# Fitting a nanobody to translation initiation factor 5A

A lone tryptophan sits on a strand of translation initiation factor 5A from Hyperthermus butylicus, in a surface that mixes nonpolar and charged side chains. What should a nanobody offer such a site?

The target: MSVTYATLGELKVGSYIVIDGEPCRIVEMSKAKTGKHGSAKAHVVAVCLFSGNKKTLTAPVDARVEVPIIDKRIGQVIADMGDMVQIMDMETYETFEVEKPKDEDLKSKLQPGVEVEYWVVMGRYMITRVRGAPKS

The starting nanobody: DVQLVESGGGLVQPGGSLRLSCAASGFTDSIFQWGWFRQAPGKEREFIGSIFIILGVVFYAVSEKGRFTISRDNSKNTLYLQMNSLRPEDTAVYYCAADDHDDGEAFDYWGQGTLVTVSS

In silico complex, binder last:
Amino acid sequence: MSVTYATLGELKVGSYIVIDGEPCRIVEMSKAKTGKHGSAKAHVVAVCLFSGNKKTLTAPVDARVEVPIIDKRIGQVIADMGDMVQIMDMETYETFEVEKPKDEDLKSKLQPGVEVEYWVVMGRYMITRVRGAPKS
Amino acid sequence: DVQLVESGGGLVQPGGSLRLSCAASGFTDSIFQWGWFRQAPGKEREFIGSIFIILGVVFYAVSEKGRFTISRDNSKNTLYLQMNSLRPEDTAVYYCAADDHDDGEAFDYWGQGTLVTVSS
Repeated sequence: MSVTYATLGELKVGSYIVIDGEPCRIVEMSKAKTGKHGSAKAHVVAVCLFSGNKKTLTAPVDARVEVPIIDKRIGQVIADMGDMVQIMDMETYETFEVEKPKDEDLKSKLQPGVEVEYWVVMGRYMITRVRGAPKS
Repeated sequence: DVQLVESGGGLVQPGGSLRLSCAASGFTDSIFQWGWFRQAPGKEREFIGSIFIILGVVFYAVSEKGRFTISRDNSKNTLYLQMNSLRPEDTAVYYCAADDHDDGEAFDYWGQGTLVTVSS
């Protein structure tokens, strides 16, 4: 439903991984043999999608890890609620509140009527692009 | 598409400083993260750091020891790399790269690179 599974060694920089129950994007990954057994371990550094926090994971390359399912959707801003905006999904017409992006340039473009791309990840929402924004 | 152009490379003495610029054009508001890499002769491309636009955070590679600073000027669609205390080992072609949210693929757009030479 909200996650799938992979072995850690199948992932790479740019892959998504769940660490401590949070969906994160891998920004660094290294592998090293750590002992007499010949089994390699991976050290992962990732940035959490919603918190922005750095997380790390060290585990065998054959460890089973959770990978978040990212559902990419199109919405329209229907209300500006201060720190939040109300979005209507353009396919289902369902509405919900989403925090505005931290980036001031993107935040300033969120006005009623503007189309956005947003992600649904593990039951949470994030705006990832403003589609109606002026180009350059 | 996003188009990236680096500038500011050149010859600098050890211990010196240099600031690289990366000008972005095209659909720049689609950028998810925007960052710097380098590649020394005969070596693999090395990540230096990036800014995650949506999150407003800058992340540096674990190997980075605080000599480099990444910053962004939103009004000019420009990303900077400030490099201080340069060493001969920092000699490389420096690349600006951007990622526009593609599934599982890191950094889809690349500049042509700018050469930094650190020589005594």

Numbering is sequential along each chain and follows no antibody scheme. All structures and binding effects here are a model's predictions, plausible but unmeasured.

## L55Y

The binder's Leu55, in CDR2, grazes the target's Val47, Cys48, Leu49, Gly52 and Lys102. What happens with a tyrosine there?

Computed binding drops steeply, and Leu55 stays. The nanobody can no longer be placed reliably, so there are no new contacts to interpret. The ring may be too bulky for this spot.

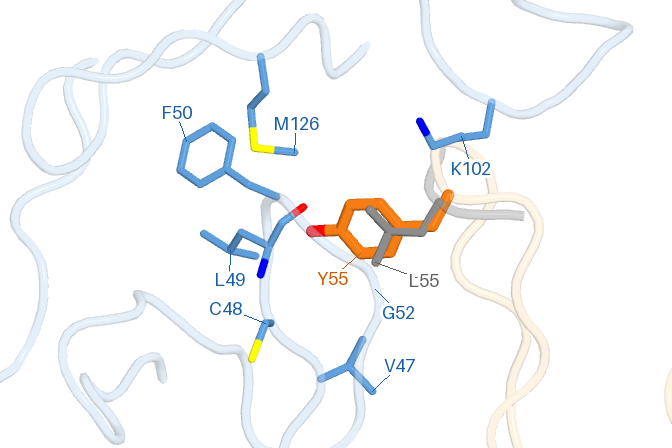
L55Y, with the old side chain in gray, the new one in orange, and target residues including Val47, Leu49 and Lys102 in blue. Throughout, dashed lines are the polar contacts of just the one model drawn; the description keeps to bonds found in a majority of the models.

## F32L

In CDR1, Phe32 rests against the target's Arg25. Can leucine do the same job?

Predicted binding is reduced, so the mutation is dropped. Leu32 meets the target's Trp119 and Thr128 instead, and framework Val62 loses its hold on target Glu28. A flat ring probably suits arginine's flat guanidinium group better.

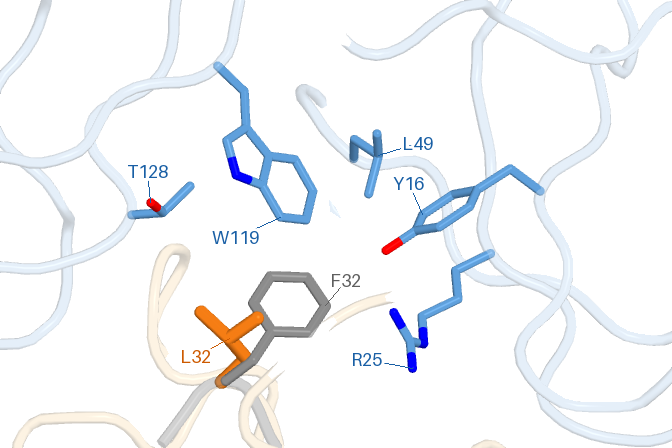
F32L with target residues Arg25, Trp119 and Thr128.

## A106G

Ala106 in CDR3 touches the target's Val13. How does the design fare without its methyl group?

The calculation disfavors glycine, and alanine remains. Gly106 only brushes the target's Val13, Gly14 and Arg25, while binder His101 loses target Lys72 and Trp119. Lost packing and a looser loop may both contribute.

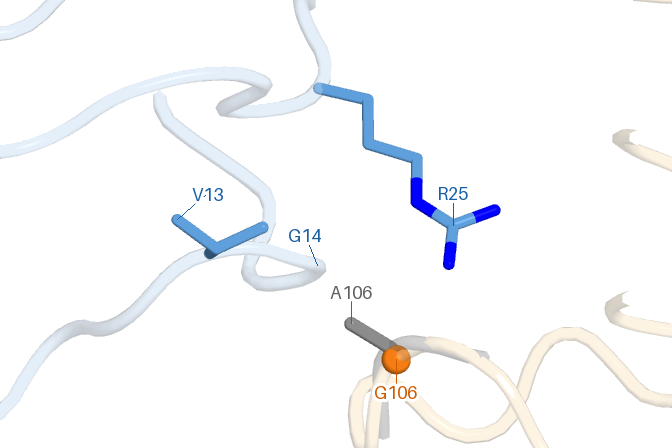
A106G with target residues Val13, Gly14 and Arg25.

## H101Y

His101 in CDR3 lies on the target's Trp119 and Thr128 and makes a backbone hydrogen bond to its Lys72. What does a larger ring do?

Predicted binding is essentially unchanged, and tyrosine is not adopted. It covers the same two residues and trades the Lys72 bond for one to Thr128's backbone, perhaps an even exchange.

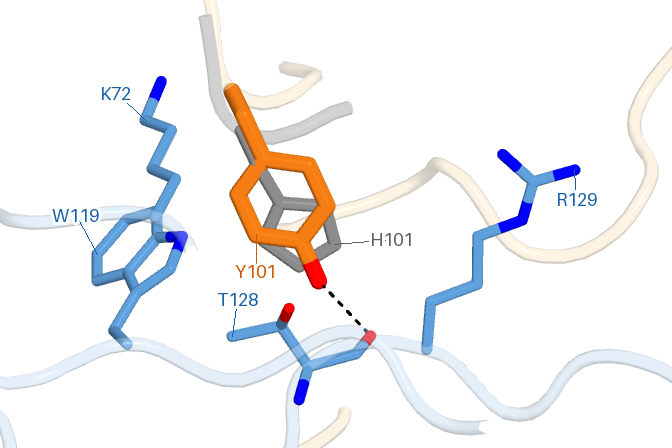
H101Y with target residues Lys72, Trp119 and Thr128.

## D29E

Asp29 in CDR1 just reaches the target's Lys109, Arg129 and Val130. Does a longer acid matter?

The mutation is predicted to be neutral and is left behind. Glu29 still only skims Lys109 and Arg129, suggesting that its extra reach finds no firm partner.

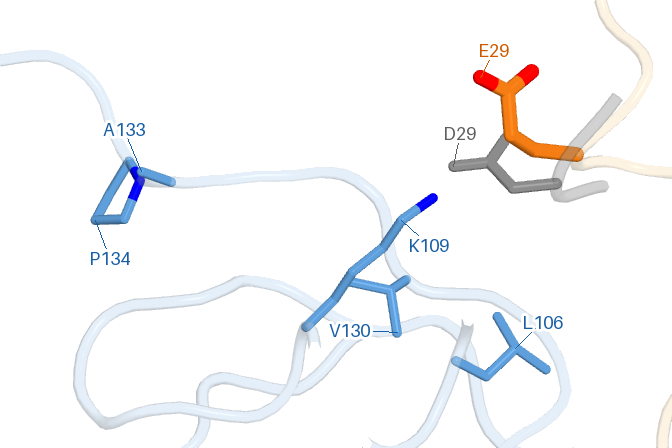
D29E with target residues Leu106, Lys109 and Val130.

## F59L

Phe59 in CDR2 spreads over the target's Val27, Glu28, Val45, Val47 and Lys54. How does leucine compare?

Computed binding holds level, so the starting design stands. Leu59 keeps Val27, Val47 and Lys54, and an aliphatic side chain apparently covers enough of this patch.

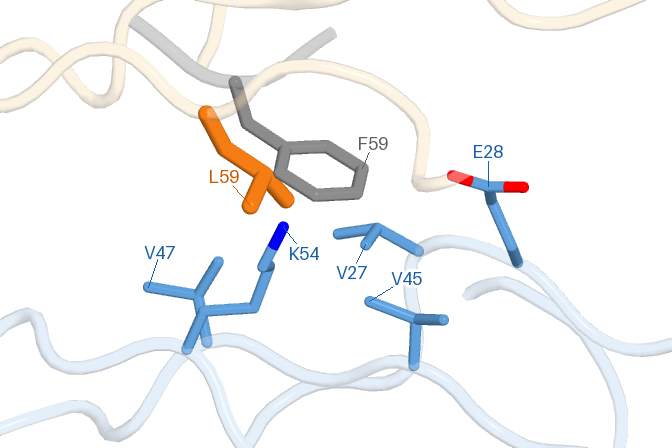
F59L with target residues Val27, Val45, Val47 and Lys54.

## D103E and E105W

In CDR3, Asp103 lightly touches the target's Lys72, and Glu105 forms a salt bridge with its Lys12. What if they become glutamate and tryptophan?

The pair is probably deleterious to predicted binding and is not kept. Glu103 stays marginal, while Trp105 contacts the target's Tyr16, Arg25, Leu49 and Trp119, hydrogen bonding to the first two. However, the Lys12 bridge goes, as does the one from binder Asp99 to target Arg25. Those losses may outweigh the new packing, though neither mutation is tested alone.

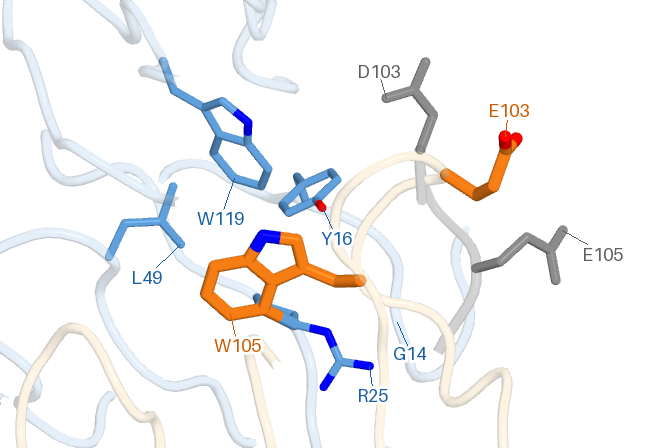
E105W and D103E, with the old binder superimposed on the new pose, near target residues Tyr16, Arg25, Leu49 and Trp119.

## G104V

Gly104 in CDR3 passes close to the target's Gly14 and Tyr16. What comes of giving it a small branched side chain?

No real change in affinity is expected, and valine is not retained. It makes only glancing contact with the target's Gly14, Ser15 and Arg25, presumably burying little surface.

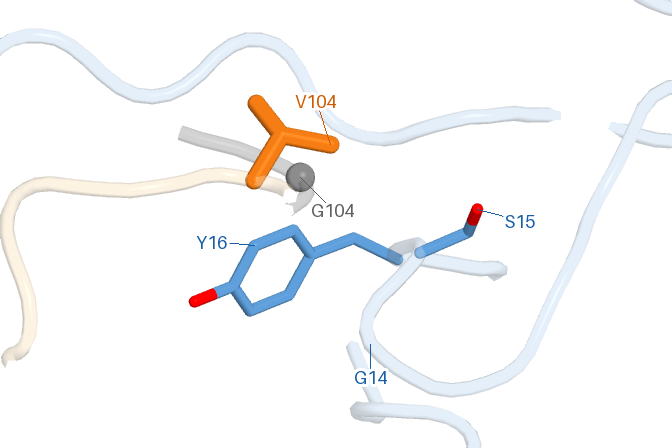
G104V with target residues Gly14, Ser15 and Tyr16.

## H101L

The binder's His101 presents a polar ring to the target's Trp119 and Thr128, with its backbone bonded to Lys72. How does leucine fare in its place?

Predicted binding is improved, making this the best design so far. Leu101 keeps Trp119 and Thr128 without the Lys72 bond. Since tyrosine brings no gain, the likely advantage is a wholly nonpolar side chain, which meets the tryptophan without stripping water from a polar group.

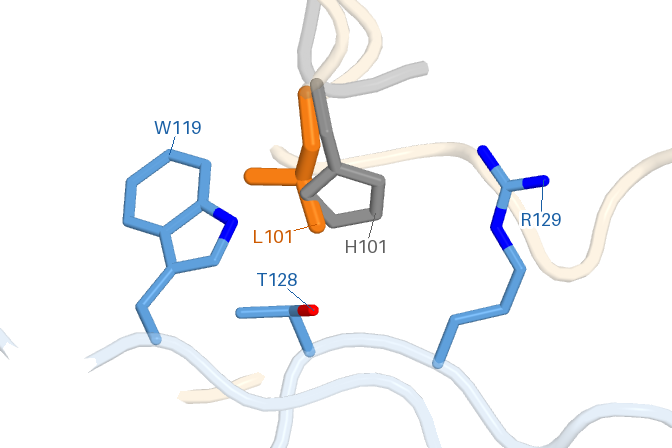
H101L with target residues Trp119, Thr128 and Arg129.

## F59V

With Leu101 in place, the binder's Phe59 covers the target's Val27, Val45, Val47 and Lys54. Is valine large enough?

Computed binding probably goes down, and this design is set aside. Val59 reaches only Val47 and Lys54, and binder Phe52 also loses target Val27. Leaving that nonpolar residue uncovered may be the cost, one that leucine avoids.

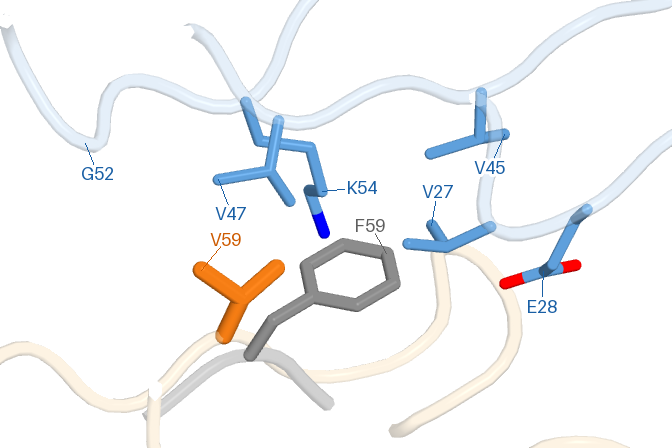
F59V with target residues Val27, Val45, Val47 and Lys54.

## L55I and F59V

In the best design so far, Leu55 leans on the target's Leu49, while binder Phe59 spans target Val27, Val45, Val47 and Lys54. What if isoleucine and valine replace them together?

Computed binding goes up, and both mutations are carried forward. Ile55 keeps Leu49, and Val59 touches Val27 as well as Val47 and Lys54. Binder Phe52 gains target Arg25, and binder Val57 gains target Gly52. Because F59V alone is probably unfavorable, L55I appears to make the difference, perhaps by reseating CDR2.

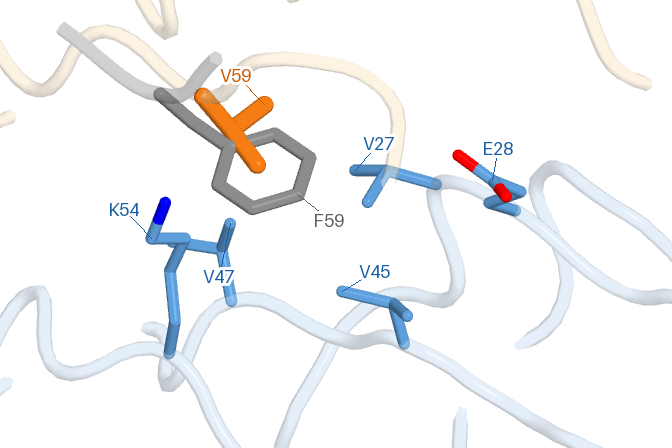
F59V with target residues Val27, Glu28, Val45, Val47 and Lys54.

## L101F and E105Q

In CDR3, Leu101 sits against the target's Trp119 and Thr128, and Glu105 pairs with its Lys12. What do a phenyl ring and a neutral amide bring?

The calculation has no clear preference, so neither is kept. Phe101 holds the same partners and adds the target's Arg129 and Lys72. Gln105 hydrogen bonds to Lys12 and, through its backbone, to target Arg25. Each may be an adequate substitute, or their effects may cancel.

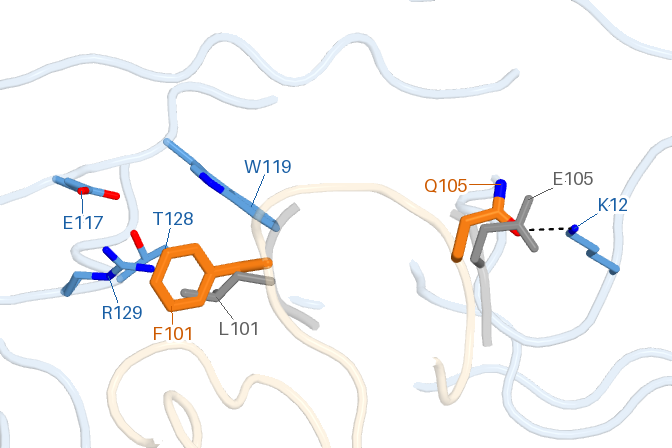
L101F and E105Q with target residues Lys12, Trp119, Thr128 and Arg129.

## V57S

Val57 in CDR2 nestles against the target's Gly52. How does a hydroxyl serve beside that bare backbone?

Serine is expected to reduce affinity sharply, and valine stays. Ser57 does hydrogen bond to Gly52's backbone, but binder Phe52 loses target Arg25, and binder Val59 loses target Val27. A bond that water could also supply is probably poor payment for nonpolar bulk that steadies the loop.

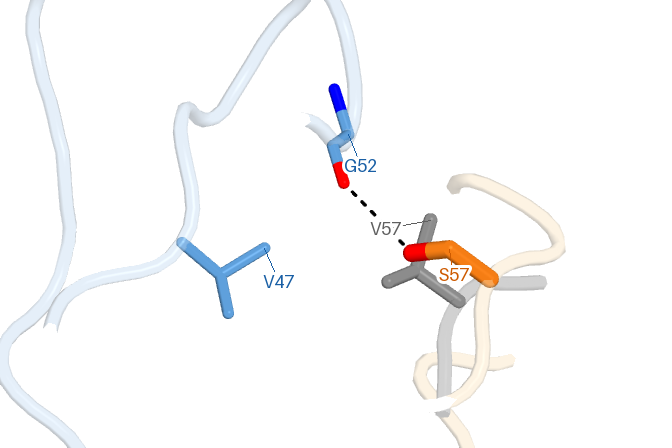
V57S with target residues Val47 and Gly52.

## G104F

The binder's Gly104 now shares a backbone hydrogen bond with the target's Ser15. What does a phenylalanine do here?

The mutation is predicted to be beneficial and joins the best design so far. Phe104 gives up that bond and settles against the target's Tyr16, Ile70 and Lys72. The ring seems to reach a surface that the shorter valine, in an earlier design, does not.

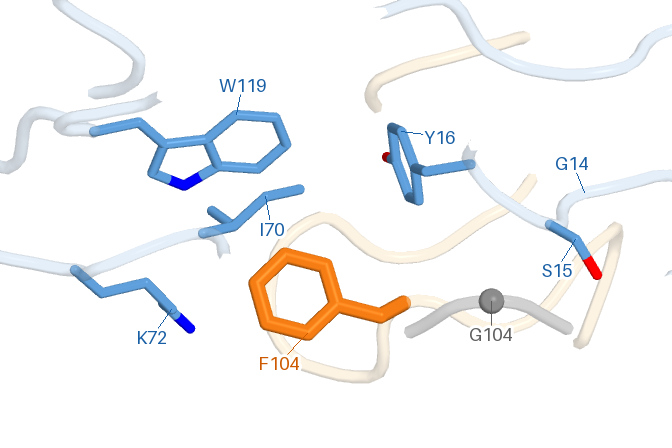
G104F with target residues Ser15, Tyr16, Ile70 and Lys72.

## I54V and L101P

Ile54 in CDR2 contacts the target's Met126 and Thr128 and bonds backbone to backbone with its Lys102. Binder Leu101 covers target Trp119 and Thr128. What follows from making both smaller?

Predicted binding is about the same, and the pair is not adopted. Val54 preserves its predecessor's contacts and adds the target's Pro101, while the binder's new proline keeps Trp119 and Thr128. Both remain nonpolar, which may explain the tolerance.

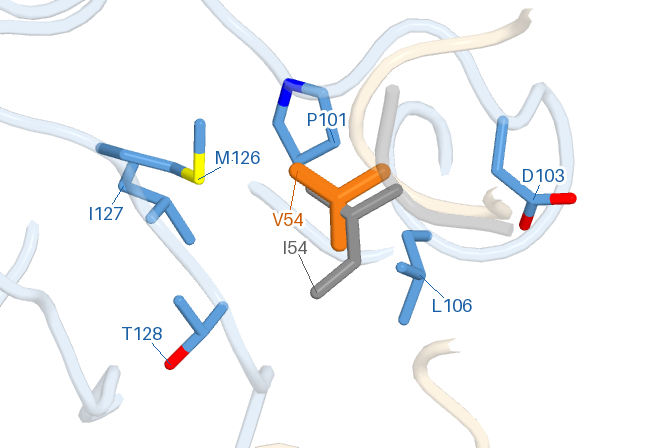
I54V with target residues Pro101, Met126 and Thr128.

## I54V and D99M

The binder's Ile54 meets target Lys102, Met126 and Thr128, and Asp99 in CDR3 forms a salt bridge with target Arg25. How do valine and methionine compare?

Computed binding dips slightly, so neither is retained. Val54 holds the same partners, while Met99 lies along Arg25 without balancing its charge. The lost bridge is a plausible cause, but D99M is not tested alone.

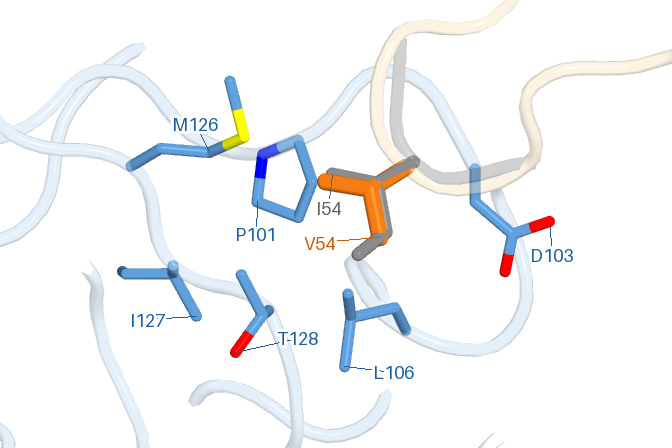
I54V with target residues Asp103, Met126 and Thr128.

## L101P

The binder's Leu101 rests on the target's Trp119 and Thr128. What does proline do as the only mutation?

It is predicted to be neutral, and leucine stays. Proline keeps both contacts and adds the target's Arg129, supporting the inference that nonpolar character matters more here than exact shape.

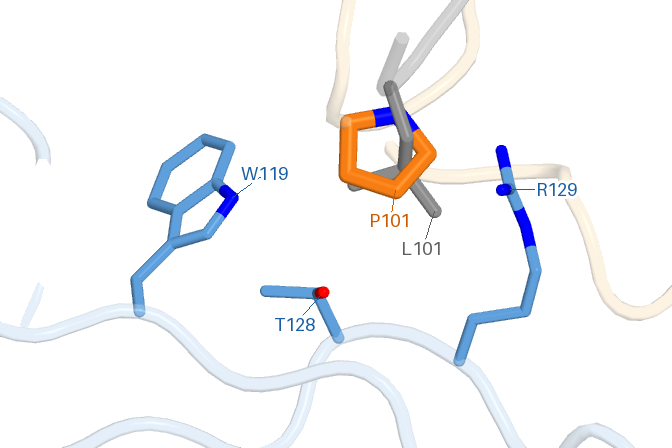
L101P with target residues Trp119, Thr128 and Arg129.

## L55I, F59V, H101L and G104F together

The best design overall carries these four mutations. Its predicted binding is far better than that of the starting nanobody, and its interface is modelled with confidence.

Its sequence: DVQLVESGGGLVQPGGSLRLSCAASGFTDSIFQWGWFRQAPGKEREFIGSIFIIIGVVVYAVSEKGRFTISRDNSKNTLYLQMNSLRPEDTAVYYCAADDLDDFEAFDYWGQGTLVTVSS

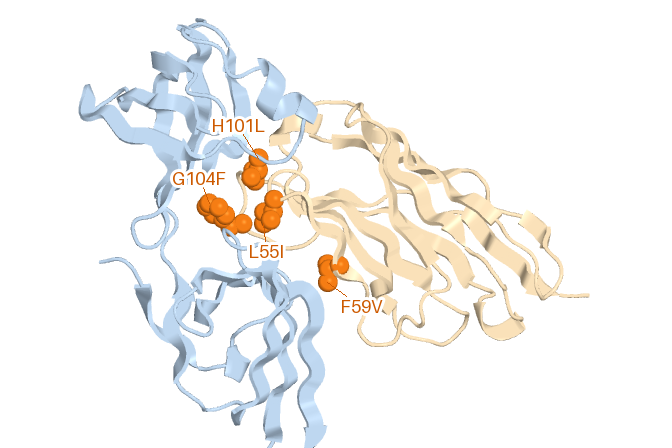
The whole final complex, with the target in pale blue, the binder in pale orange, and side chains that differ from the start as orange spheres.

So what does this target want? In CDR3, the predictions favor a nonpolar residue at 101 against the target's Trp119 and Thr128, a phenyl ring at 104 against its Tyr16, Ile70 and Lys72, and alanine over glycine at 106 beside its Val13. Around the target's Arg25, they favor keeping the binder's aromatic Phe32 and, less certainly, its acidic Asp99.

In CDR2, they favor compact nonpolar side chains: isoleucine or valine at 54 by the target's Met126, isoleucine at 55 by its Leu49, and valine at 57 by its Gly52. Binder position 59 does best when it covers target Val27 and Val47, which valine achieves here only alongside Ile55.

The calculations argue most strongly against tyrosine at binder position 55 and serine at 57, and more tentatively against designs that trade CDR3's salt bridges for nonpolar bulk.